# Nanobody mutations against a putative zinc ribbon domain-containing protein

The surface this nanobody covers on its target, a putative zinc ribbon domain-containing protein, is a helical face bordered by loops. It mixes hydrophobic side chains with charged and polar ones. All structures and binding effects described here are computed, and none is measured.

Target sequence: MMKICIACGMPMSQAADFPDGDESKDYCVYCARPDGMMQSYPEKLEGTVAFLMRTQGFDEKAAREVAVRTLAQLPAWKAVRSE

Starting nanobody (VHH): QVQLQESGGGLVQPGGSLRLSCAASGFTFGDDDMYWVRQAPEKGLEWVSTITADSTTTYYKDSVKGRFTVSRDNAKNTLYLQMNSLKPEDAAQYYCAKLAEVFSGGDNNTNVFAYRGQGTQVTVSS

Predicted complex (target, then binder):
């Protein structure tokens, strides 16, 4: 059955969606570092902030608030956002 | 199926006011944070305002603070943007939007505001 990325929620239906095609992973290629390990929360947060500013015109404060709220709903990040 | 339909745009002079509306259907409107975004010619999409699902918290781009007010009526499935003291730089196509269920931060090809309407044009000229 199709897996769902724990870090961003993307459905992973093809081997290309997984880091190095490794279908045992529970996170997608977009949430991996170059070595195939999952990004840390700070890496994912800062990358998401930059993405929203670049593509959607958010200022940094608004981008960060969206990024924090969106990531907090995902399995990989729920424990980090309990503070 | 998510549907959003903006209305209320038009032509105004600098300093004028407009009230935009967005009719929502096909999802549980009261469960989602809602956004106003705009796009001027030859520019990318620009976030303008956010209102949380429960209506308790609003956010505004710095350049519109004090002039724009976002609100929602969850009983009527409607989002609003009151725009006062309009400036030429506010001229754009305005969209109401909600976030995609999924996007990959740091990826240029992800459609963050996957759900938006056709937009409504706001033109500000002397």
């Amino acid at each position: 059955m199709m897996k769902i990325c724990i870090a961003c929620g993307m459905p992973m239906s093809q081997a290309a969606d997984f880091p190095d095609g490794d279908e045992s992973k529970d996170y997608c290629v977009y949430c991996a570092r170059p070595d195939g390990m999952m990004q840390s929360y700070p890496e994912k947060l800062e990358g998401t902030v930059a993405f929203l500013m670049r593509t959607q015109g958010f200022d940094e404060k608004a981008a960060r608030e969206v990024a924090v709220r969106t990531l907090a709903q995902l399995p990989a990040w729920k424990a980090v956002r309990s503070e | 199926q998510v549907q959003l339909q903006e209305s209320g745009g038009g032509l105004v002079q600098p300093g004028g006011s407009l009230r935009l509306s967005c009719a929502a259907s096909g999802f549980t409107f009261g469960d989602d944070d809602m956004y106003w975004v705009r796009q001027a010619p030859e520019k990318g999409l620009e976030w303008v305002s956010t209102i949380t699902a429960d209506s308790t918290t609003t956010y505004y781009k710095d350049s519109v603070k004090g002039r724009f007010t976002v609100s929602r009526d969850n009983a009527k499935n409607t989002l609003y943007l009151q725009m006062n003291s309009l400036k030429p730089e506010d001229a754009a196509q305005y969209y109401c939007a909600k976030l995609a269920e999924v996007f990959s931060g740091g990826d240029n090809n992800t459609n963050v505001f996957a759900y938006r309407g056709q937009g409504t044009q706001v033109t500000v000229s002397s």

Numbering is sequential along each chain and follows no antibody scheme. In the starting model, CDR1 and CDR2 meet the target helix carrying Glu65, Val66 and Arg69, while CDR3 reaches across target Phe51 and Leu52 to the loops around Met10 and Tyr30. The binder's framework lies against the target near Phe58. Each design is compared with its parent, the best design so far, which at first is the starting nanobody.

## D33R

Binder Asp33, in CDR1, forms a salt bridge with target Arg69. Under D33R, predicted affinity for the target goes down. The design has no reliable pose, but the reversal probably replaces an attraction with repulsion between two arginines. The parent stays.

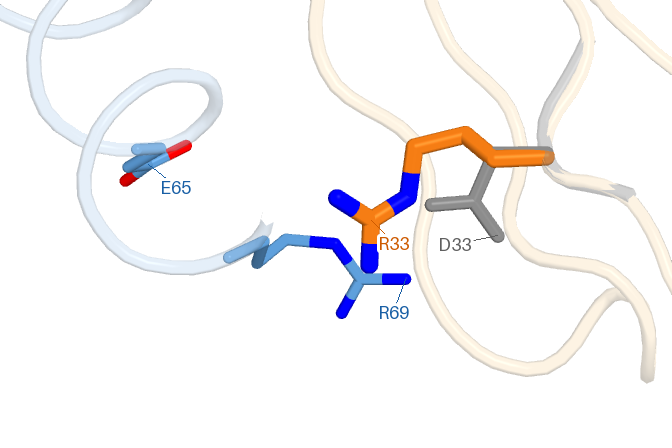
D33R laid onto the parent's pose near target Glu65 and Arg69, with the old side chain gray, the new one orange and target residues blue. Here and below, any dashes link polar atoms that lie close in one sampled model; the discussion ignores those that don't recur across predictions.

## T110L

Thr110 in CDR3 only grazes target Phe51. Computed against the parent, T110L is negative for binding and is dropped. The leucine cannot be placed with confidence, so the contacts leave the loss unexplained.

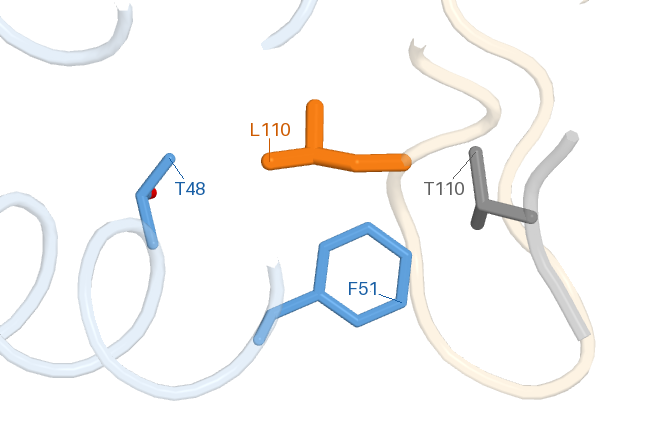
T110L laid onto the parent's pose, with target Thr48 and Phe51.

## Y35K

Tyr35 in CDR1 rests against target Val66. When you put Y35K into the binder, modelled affinity falls, so the tyrosine stays. No dependable pose emerges, but a flexible, charged lysine is likely a poor substitute for an aromatic ring covering a hydrophobic side chain.

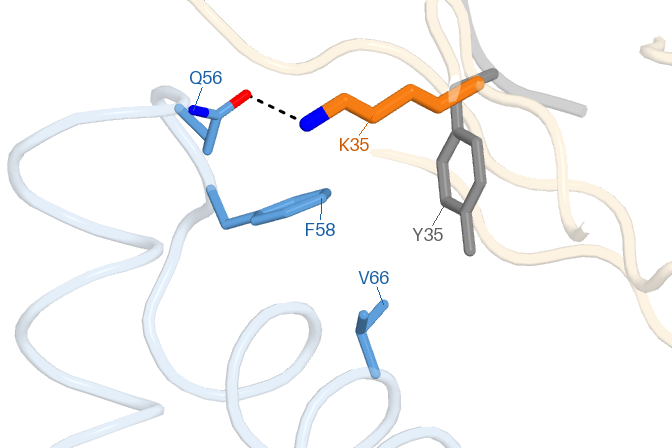
Y35K with target Gln56, Phe58 and Val66.

## D33I

This mutation swaps CDR1 Asp33, the salt-bridge partner of target Arg69, for a branched hydrocarbon. Benchmarked against the parent, D33I ranks lower for predicted binding and is set aside. Its pose is uncertain. Since both a neutral and a positive replacement lose ground, the negative charge itself probably matters.

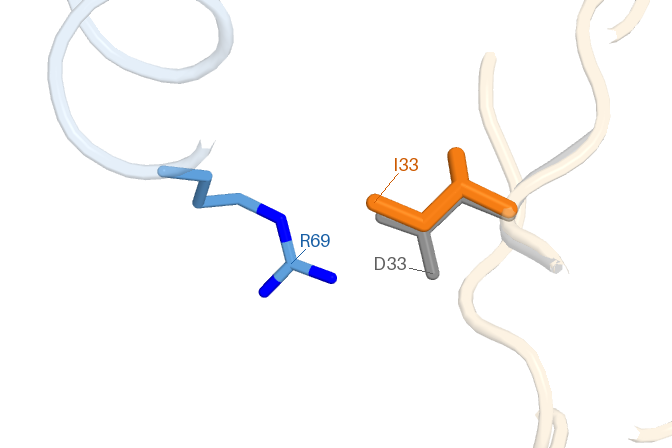
D33I overlaid on the parent's pose beside target Arg69.

## Y59H and T110M

Tyr59 in CDR2 lies against target Glu65, and Thr110 in CDR3 brushes target Phe51. The design with Y59H and T110M may well bind less tightly than the parent, according to the prediction, and neither mutation is kept. The complex is not confidently modelled. Histidine may cover less of Glu65, but the two effects cannot be separated.

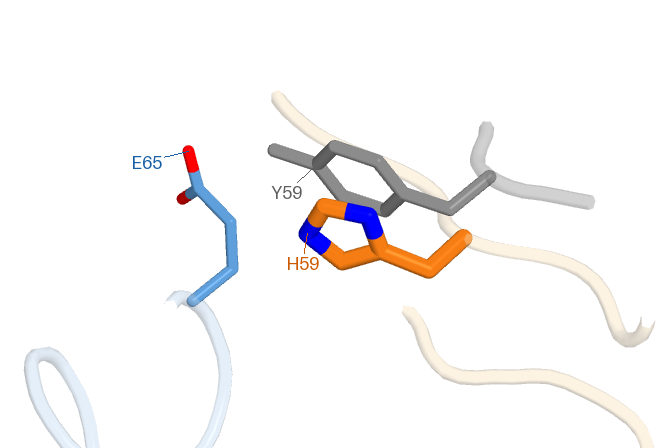
Y59H beside target Glu65.

## L99R

Leu99 in CDR3 makes marginal contact with target Val66 and Thr70. In terms of predicted binding, L99R presumably makes the binder inferior to the parent, so the leucine remains. There is no trustworthy pose to inspect. One possible cost is confining a long, charged side chain beside uncharged target residues.

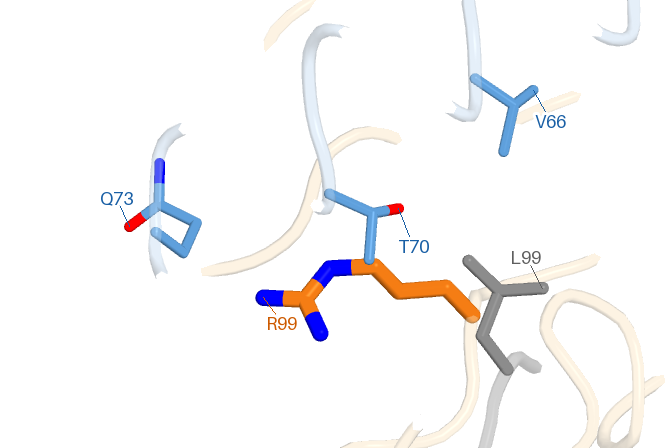
L99R with target Val66, Thr70 and Gln73.

## D107N and V112Y

In CDR3, Asp107 leans on target Tyr30, and Val112 sits against target Phe51, Leu52 and Gln56. Under D107N and V112Y together, computed affinity goes down, and the pair is dropped. The new contacts are uncertain. One mutation removes a charge and the other adds bulk, and this design alone cannot tell which matters.

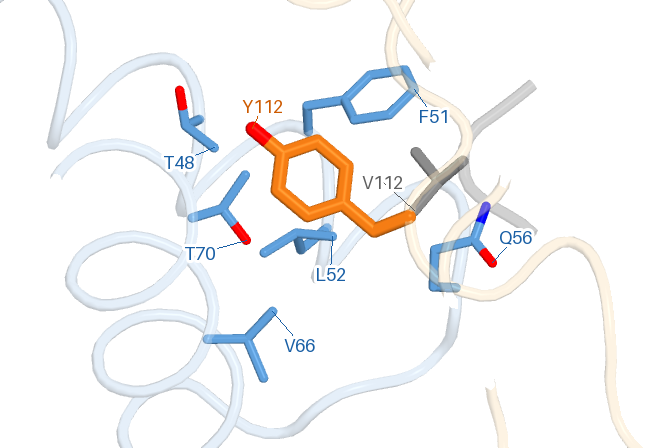
V112Y in the double mutant, with target Phe51, Leu52, Gln56 and neighboring residues.

## S104R

Ser104 in CDR3 contacts target Tyr30. Compared computationally with the parent, S104R comes out negative for binding and is not kept. No clear binding mode emerges, though arginine may be too long, or unsuitably charged, for this spot among the target's loops.

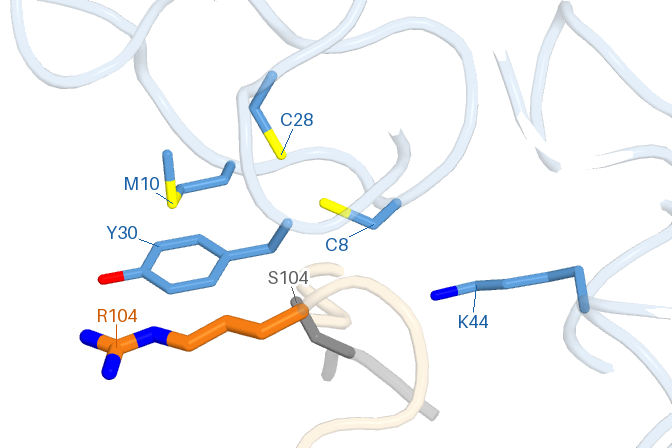
S104R with target Cys8, Met10, Cys28, Tyr30 and Lys44.

## L99I and V102D

Within CDR3, Leu99 lightly touches target Val66 and Thr70, while Val102 covers target Gly9 and Met10. When you put L99I and V102D into the binder, predicted affinity falls, and the parent stays. The pose is unreliable. Aspartate could pay a price for shedding water next to methionine, but the altered branching at position 99 could also contribute.

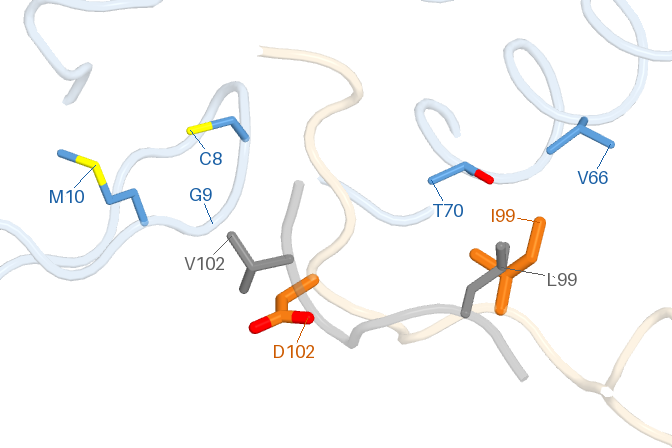
V102D and L99I with target Cys8, Gly9, Met10, Val66 and Thr70.

## V112Y

Here the only change is at CDR3 Val112, which contacts target Phe51, Leu52 and Gln56. Set against the parent, V112Y ranks lower for modelled binding and is discarded. Although its pose is doubtful, the design shows that tyrosine is unfavorable without D107N. The large ring probably crowds a site that suits compact valine.

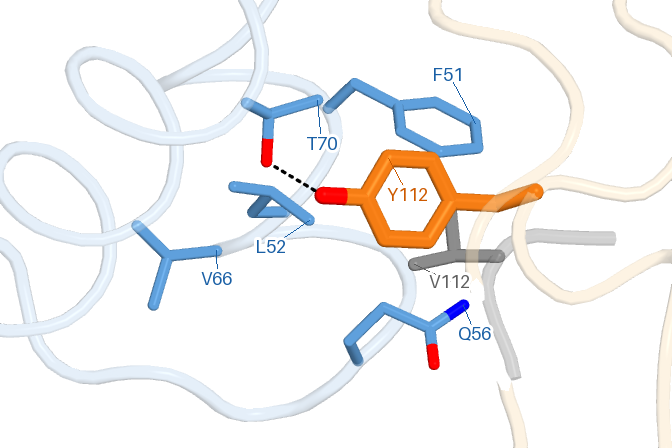
V112Y with target Phe51, Leu52, Gln56, Val66 and Thr70.

## T52G

Thr52 in CDR2 just reaches target Arg69. Taken alone, T52G may well bind as tightly as the parent in the prediction, and the parent is retained. Glycine holds no steady target contact, and binder Asp107 loses its packing with target Tyr30. The threonine side chain apparently contributes little.

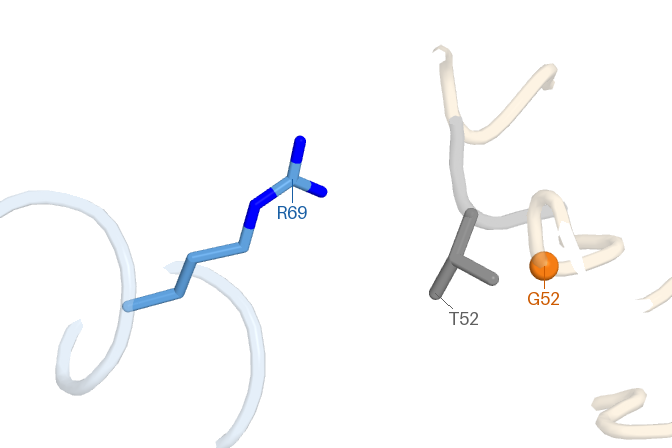
T52G beside target Arg69.

## F113D

Phe113 in CDR3 packs against target Gln56 and Phe58. For computed binding, F113D presumably leaves the binder on par with the parent, and it is not adopted.

The aspartate has no lasting target contact, and the pose shifts. Binder Asp33 and Thr52 gain packing against target Arg69, while binder Asp107 and Val112 lose theirs against target Tyr30 and Gln56, respectively. These changes may offset one another, or the ring may matter less than its contacts suggest.

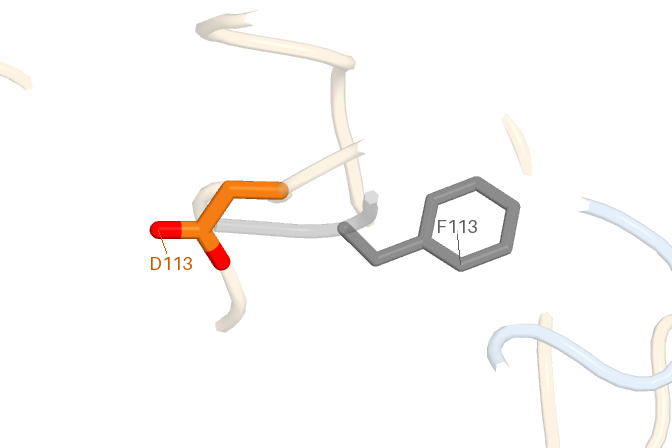
F113D, with the parent laid onto the new pose.

## T52F

This mutation puts an aromatic ring in place of CDR2 Thr52, which skims target Arg69. Under T52F, predicted affinity goes up, and this design becomes the parent.

Phe52 lies against Arg69, and binder Tyr59 gains contact with target Ala62. An aromatic face can cover an arginine's aliphatic stem or attract its positive guanidinium group. Added packing of this kind would explain why a ring helps where trimming to glycine makes little difference.

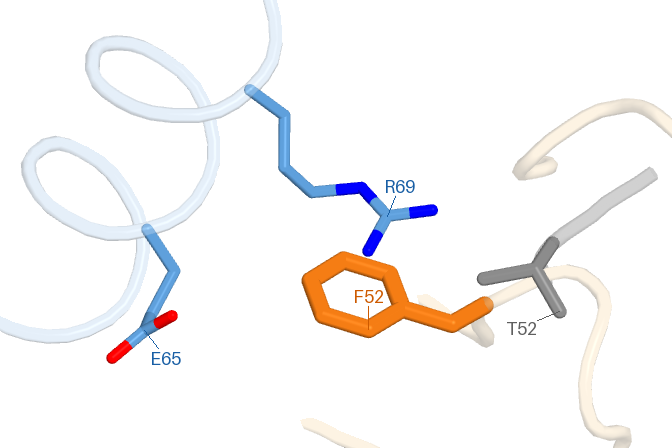
T52F with target Glu65 and Arg69.

## S104N

In the new parent, CDR3 Ser104 makes only glancing contact with target Cys8, Met10, Tyr30 and Phe51. Computed against that parent, S104N is positive for binding and is carried forward with T52F.

Asn104 settles against Cys8 and Tyr30. Binder Val102 gains packing with target Met10, and framework Lys61 and Asp62 form hydrogen bonds involving the backbone, with target Gly57 and Asp59 respectively. A modestly larger, neutral side chain seems to fill space that serine leaves open, without arginine's length or charge.

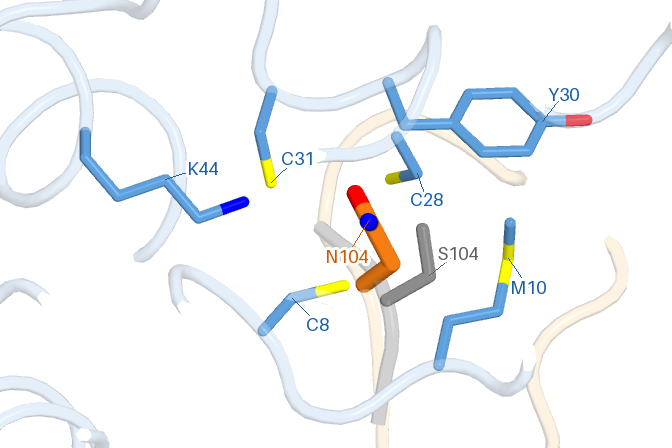
S104N with target Cys8, Met10, Cys28, Tyr30, Cys31 and Lys44.

## D107S and F113Y

In CDR3, Asp107 now only brushes target Tyr30 and Phe51, while Phe113 rests on target Gln56 and Phe58. When you put D107S and F113Y into the binder, predicted affinity falls steeply. Both are dropped.

Ser107 grazes target Arg54, and Tyr113 has no steady partner on the target. The hydrogen bonds of binder Lys61 and Asp62 disappear, as does Asn104's packing with target Tyr30. The disturbance appears to spread across the interface, and neither mutation can be singled out. Lost packing at position 113 is an incomplete explanation, since an earlier parent tolerates F113D.

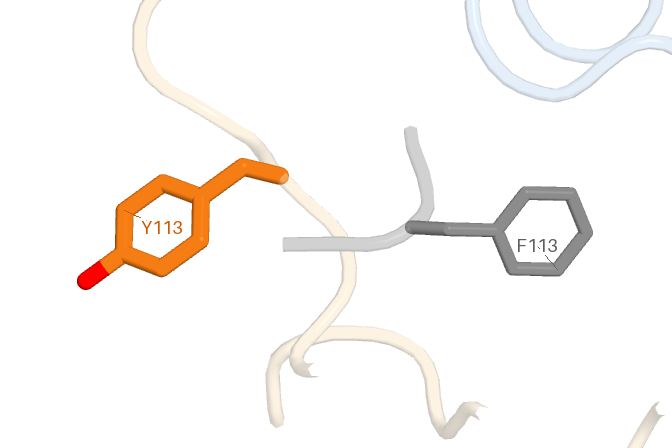
F113Y, with the parent laid onto the new pose.

## T50I

Thr50 in CDR2 is in faint contact with target Phe58. Benchmarked against the parent, T50I ranks lower for predicted binding, so the threonine stays.

Ile50 does pack against Phe58. However, framework Trp47 trades its backbone-to-backbone hydrogen bond with target Gln56 for a bond to the backbone of target Gly57, and stops packing against target Asp59. Binder Lys61 also loses its bond to Gly57. The extra hydrophobic contact probably fails to repay this rearrangement.

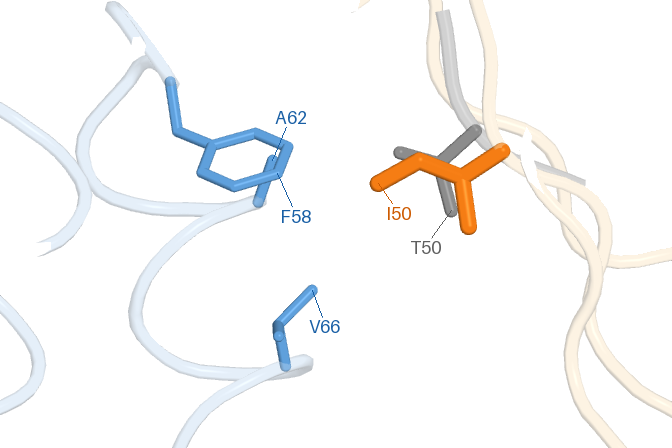
T50I with target Phe58, Ala62 and Val66.

## V102Y and N108E

Val102 in CDR3 lies over target Gly9 and Met10, while Asn108 in the same loop has no stable target contact. With V102Y and N108E together, the model suggests the design may well bind more tightly than the parent. It becomes the new parent.

Tyr102 keeps both contacts and extends to target Pro11, and Glu108 forms a salt bridge with target Arg54. Binder Asp33 also gains packing with target Arg69. Aromatic rings pair well with proline, and glutamate offers both reach and a complementary charge, so either mutation or both could account for the gain.

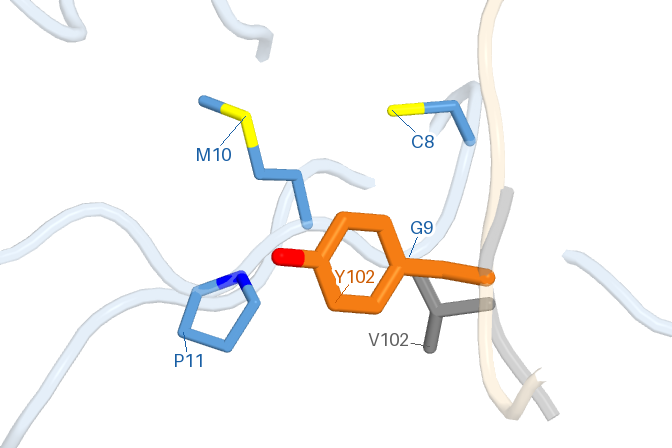
V102Y with target Cys8, Gly9, Met10 and Pro11.

## V112H

In this parent, CDR3 Val112 nestles against target Phe51 and Gln56. In terms of modelled binding, V112H presumably makes the binder inferior to the parent, and it is not kept.

His112 finds no steady target contact. Binder Tyr35 moves from target Val66 to packing and hydrogen bonding with Gln56, binder Tyr59 exchanges contact with target Ala62 for a hydrogen bond to Glu65, and binder Lys61 loses its bond to target Gly57. As with tyrosine, a larger, more polar ring seems a poor fit here.

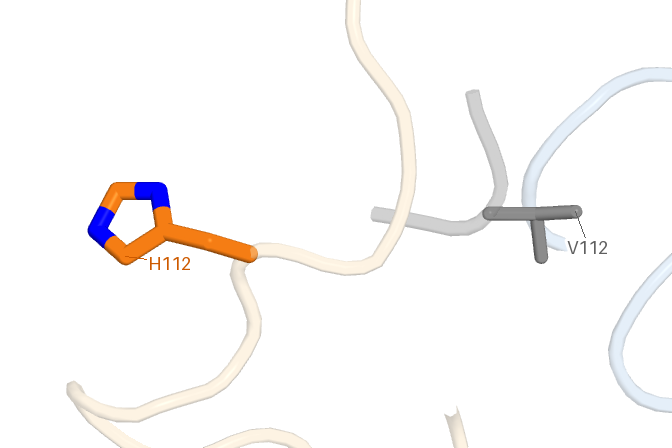
V112H, with the parent laid onto the new pose.

## N104R

Asn104 in CDR3 sits against target Cys8 and Tyr30. Under N104R, expected affinity goes down, and the asparagine stays.

Arg104 keeps Tyr30 but contacts target Met10 instead of Cys8, and binder Phe103 gains packing with target Thr48. These contacts do not clearly explain the loss. Arginine is also unfavorable in place of serine, so its length, or its charge near target Lys44, may be responsible.

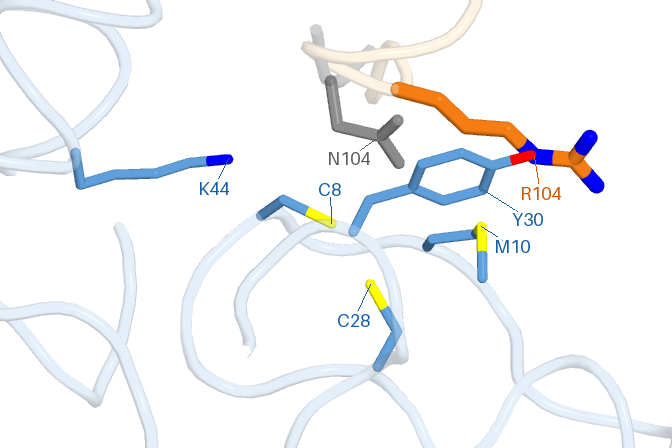
N104R with target Cys8, Met10, Cys28, Tyr30 and Lys44.

## Final design: T52F, V102Y, S104N and N108E

The best design overall carries these four mutations and ranks far above the starting nanobody for predicted binding. Its interface is modelled with moderate confidence.

Final sequence: QVQLQESGGGLVQPGGSLRLSCAASGFTFGDDDMYWVRQAPEKGLEWVSTIFADSTTTYYKDSVKGRFTVSRDNAKNTLYLQMNSLKPEDAAQYYCAKLAEYFNGGDENTNVFAYRGQGTQVTVSS

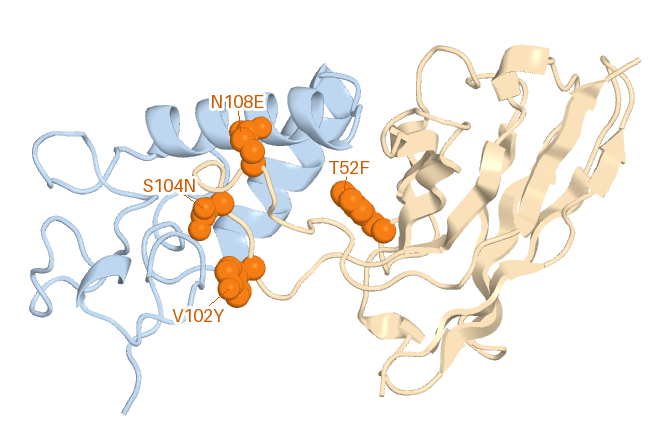
The final complex, with the target pale blue, the binder pale orange and side chains that differ from the start as orange spheres.

## What this target wants from a binder

The predictions favor meeting target Arg69 with both an acid at binder position 33 and an aromatic ring at 52. Nearby, they favor keeping binder Tyr35 against target Phe58 and Val66, and binder Tyr59 against target Ala62 and Glu65. Framework Trp47, Lys61 and Asp62 hold the target stretch from Gln56 to Asp59 through hydrogen bonds that appear worth preserving. Lys61 also forms a salt bridge with Asp59, although Asp62 places a like charge close by.

In CDR3, the predictions favor a modest, neutral asparagine at 104 against target Cys8 and Tyr30, and a compact hydrophobic valine at 112 against target Phe51 and Gln56. Tyrosine at 102, reaching target Pro11, and glutamate at 108, facing target Arg54, are supported only as a pair. Binder Phe103 covers target Phe51, Leu52 and Thr70 but is never varied, while Phe113 seems replaceable in at least one setting.

The predictions disfavor removing the acid at binder position 33, placing long positive side chains at 35, 99 or 104, and putting polar rings at 112. Extra hydrophobic bulk at 50 or 110 also fares poorly. Added packing appears most useful where it leaves the neighboring hydrogen bonds intact.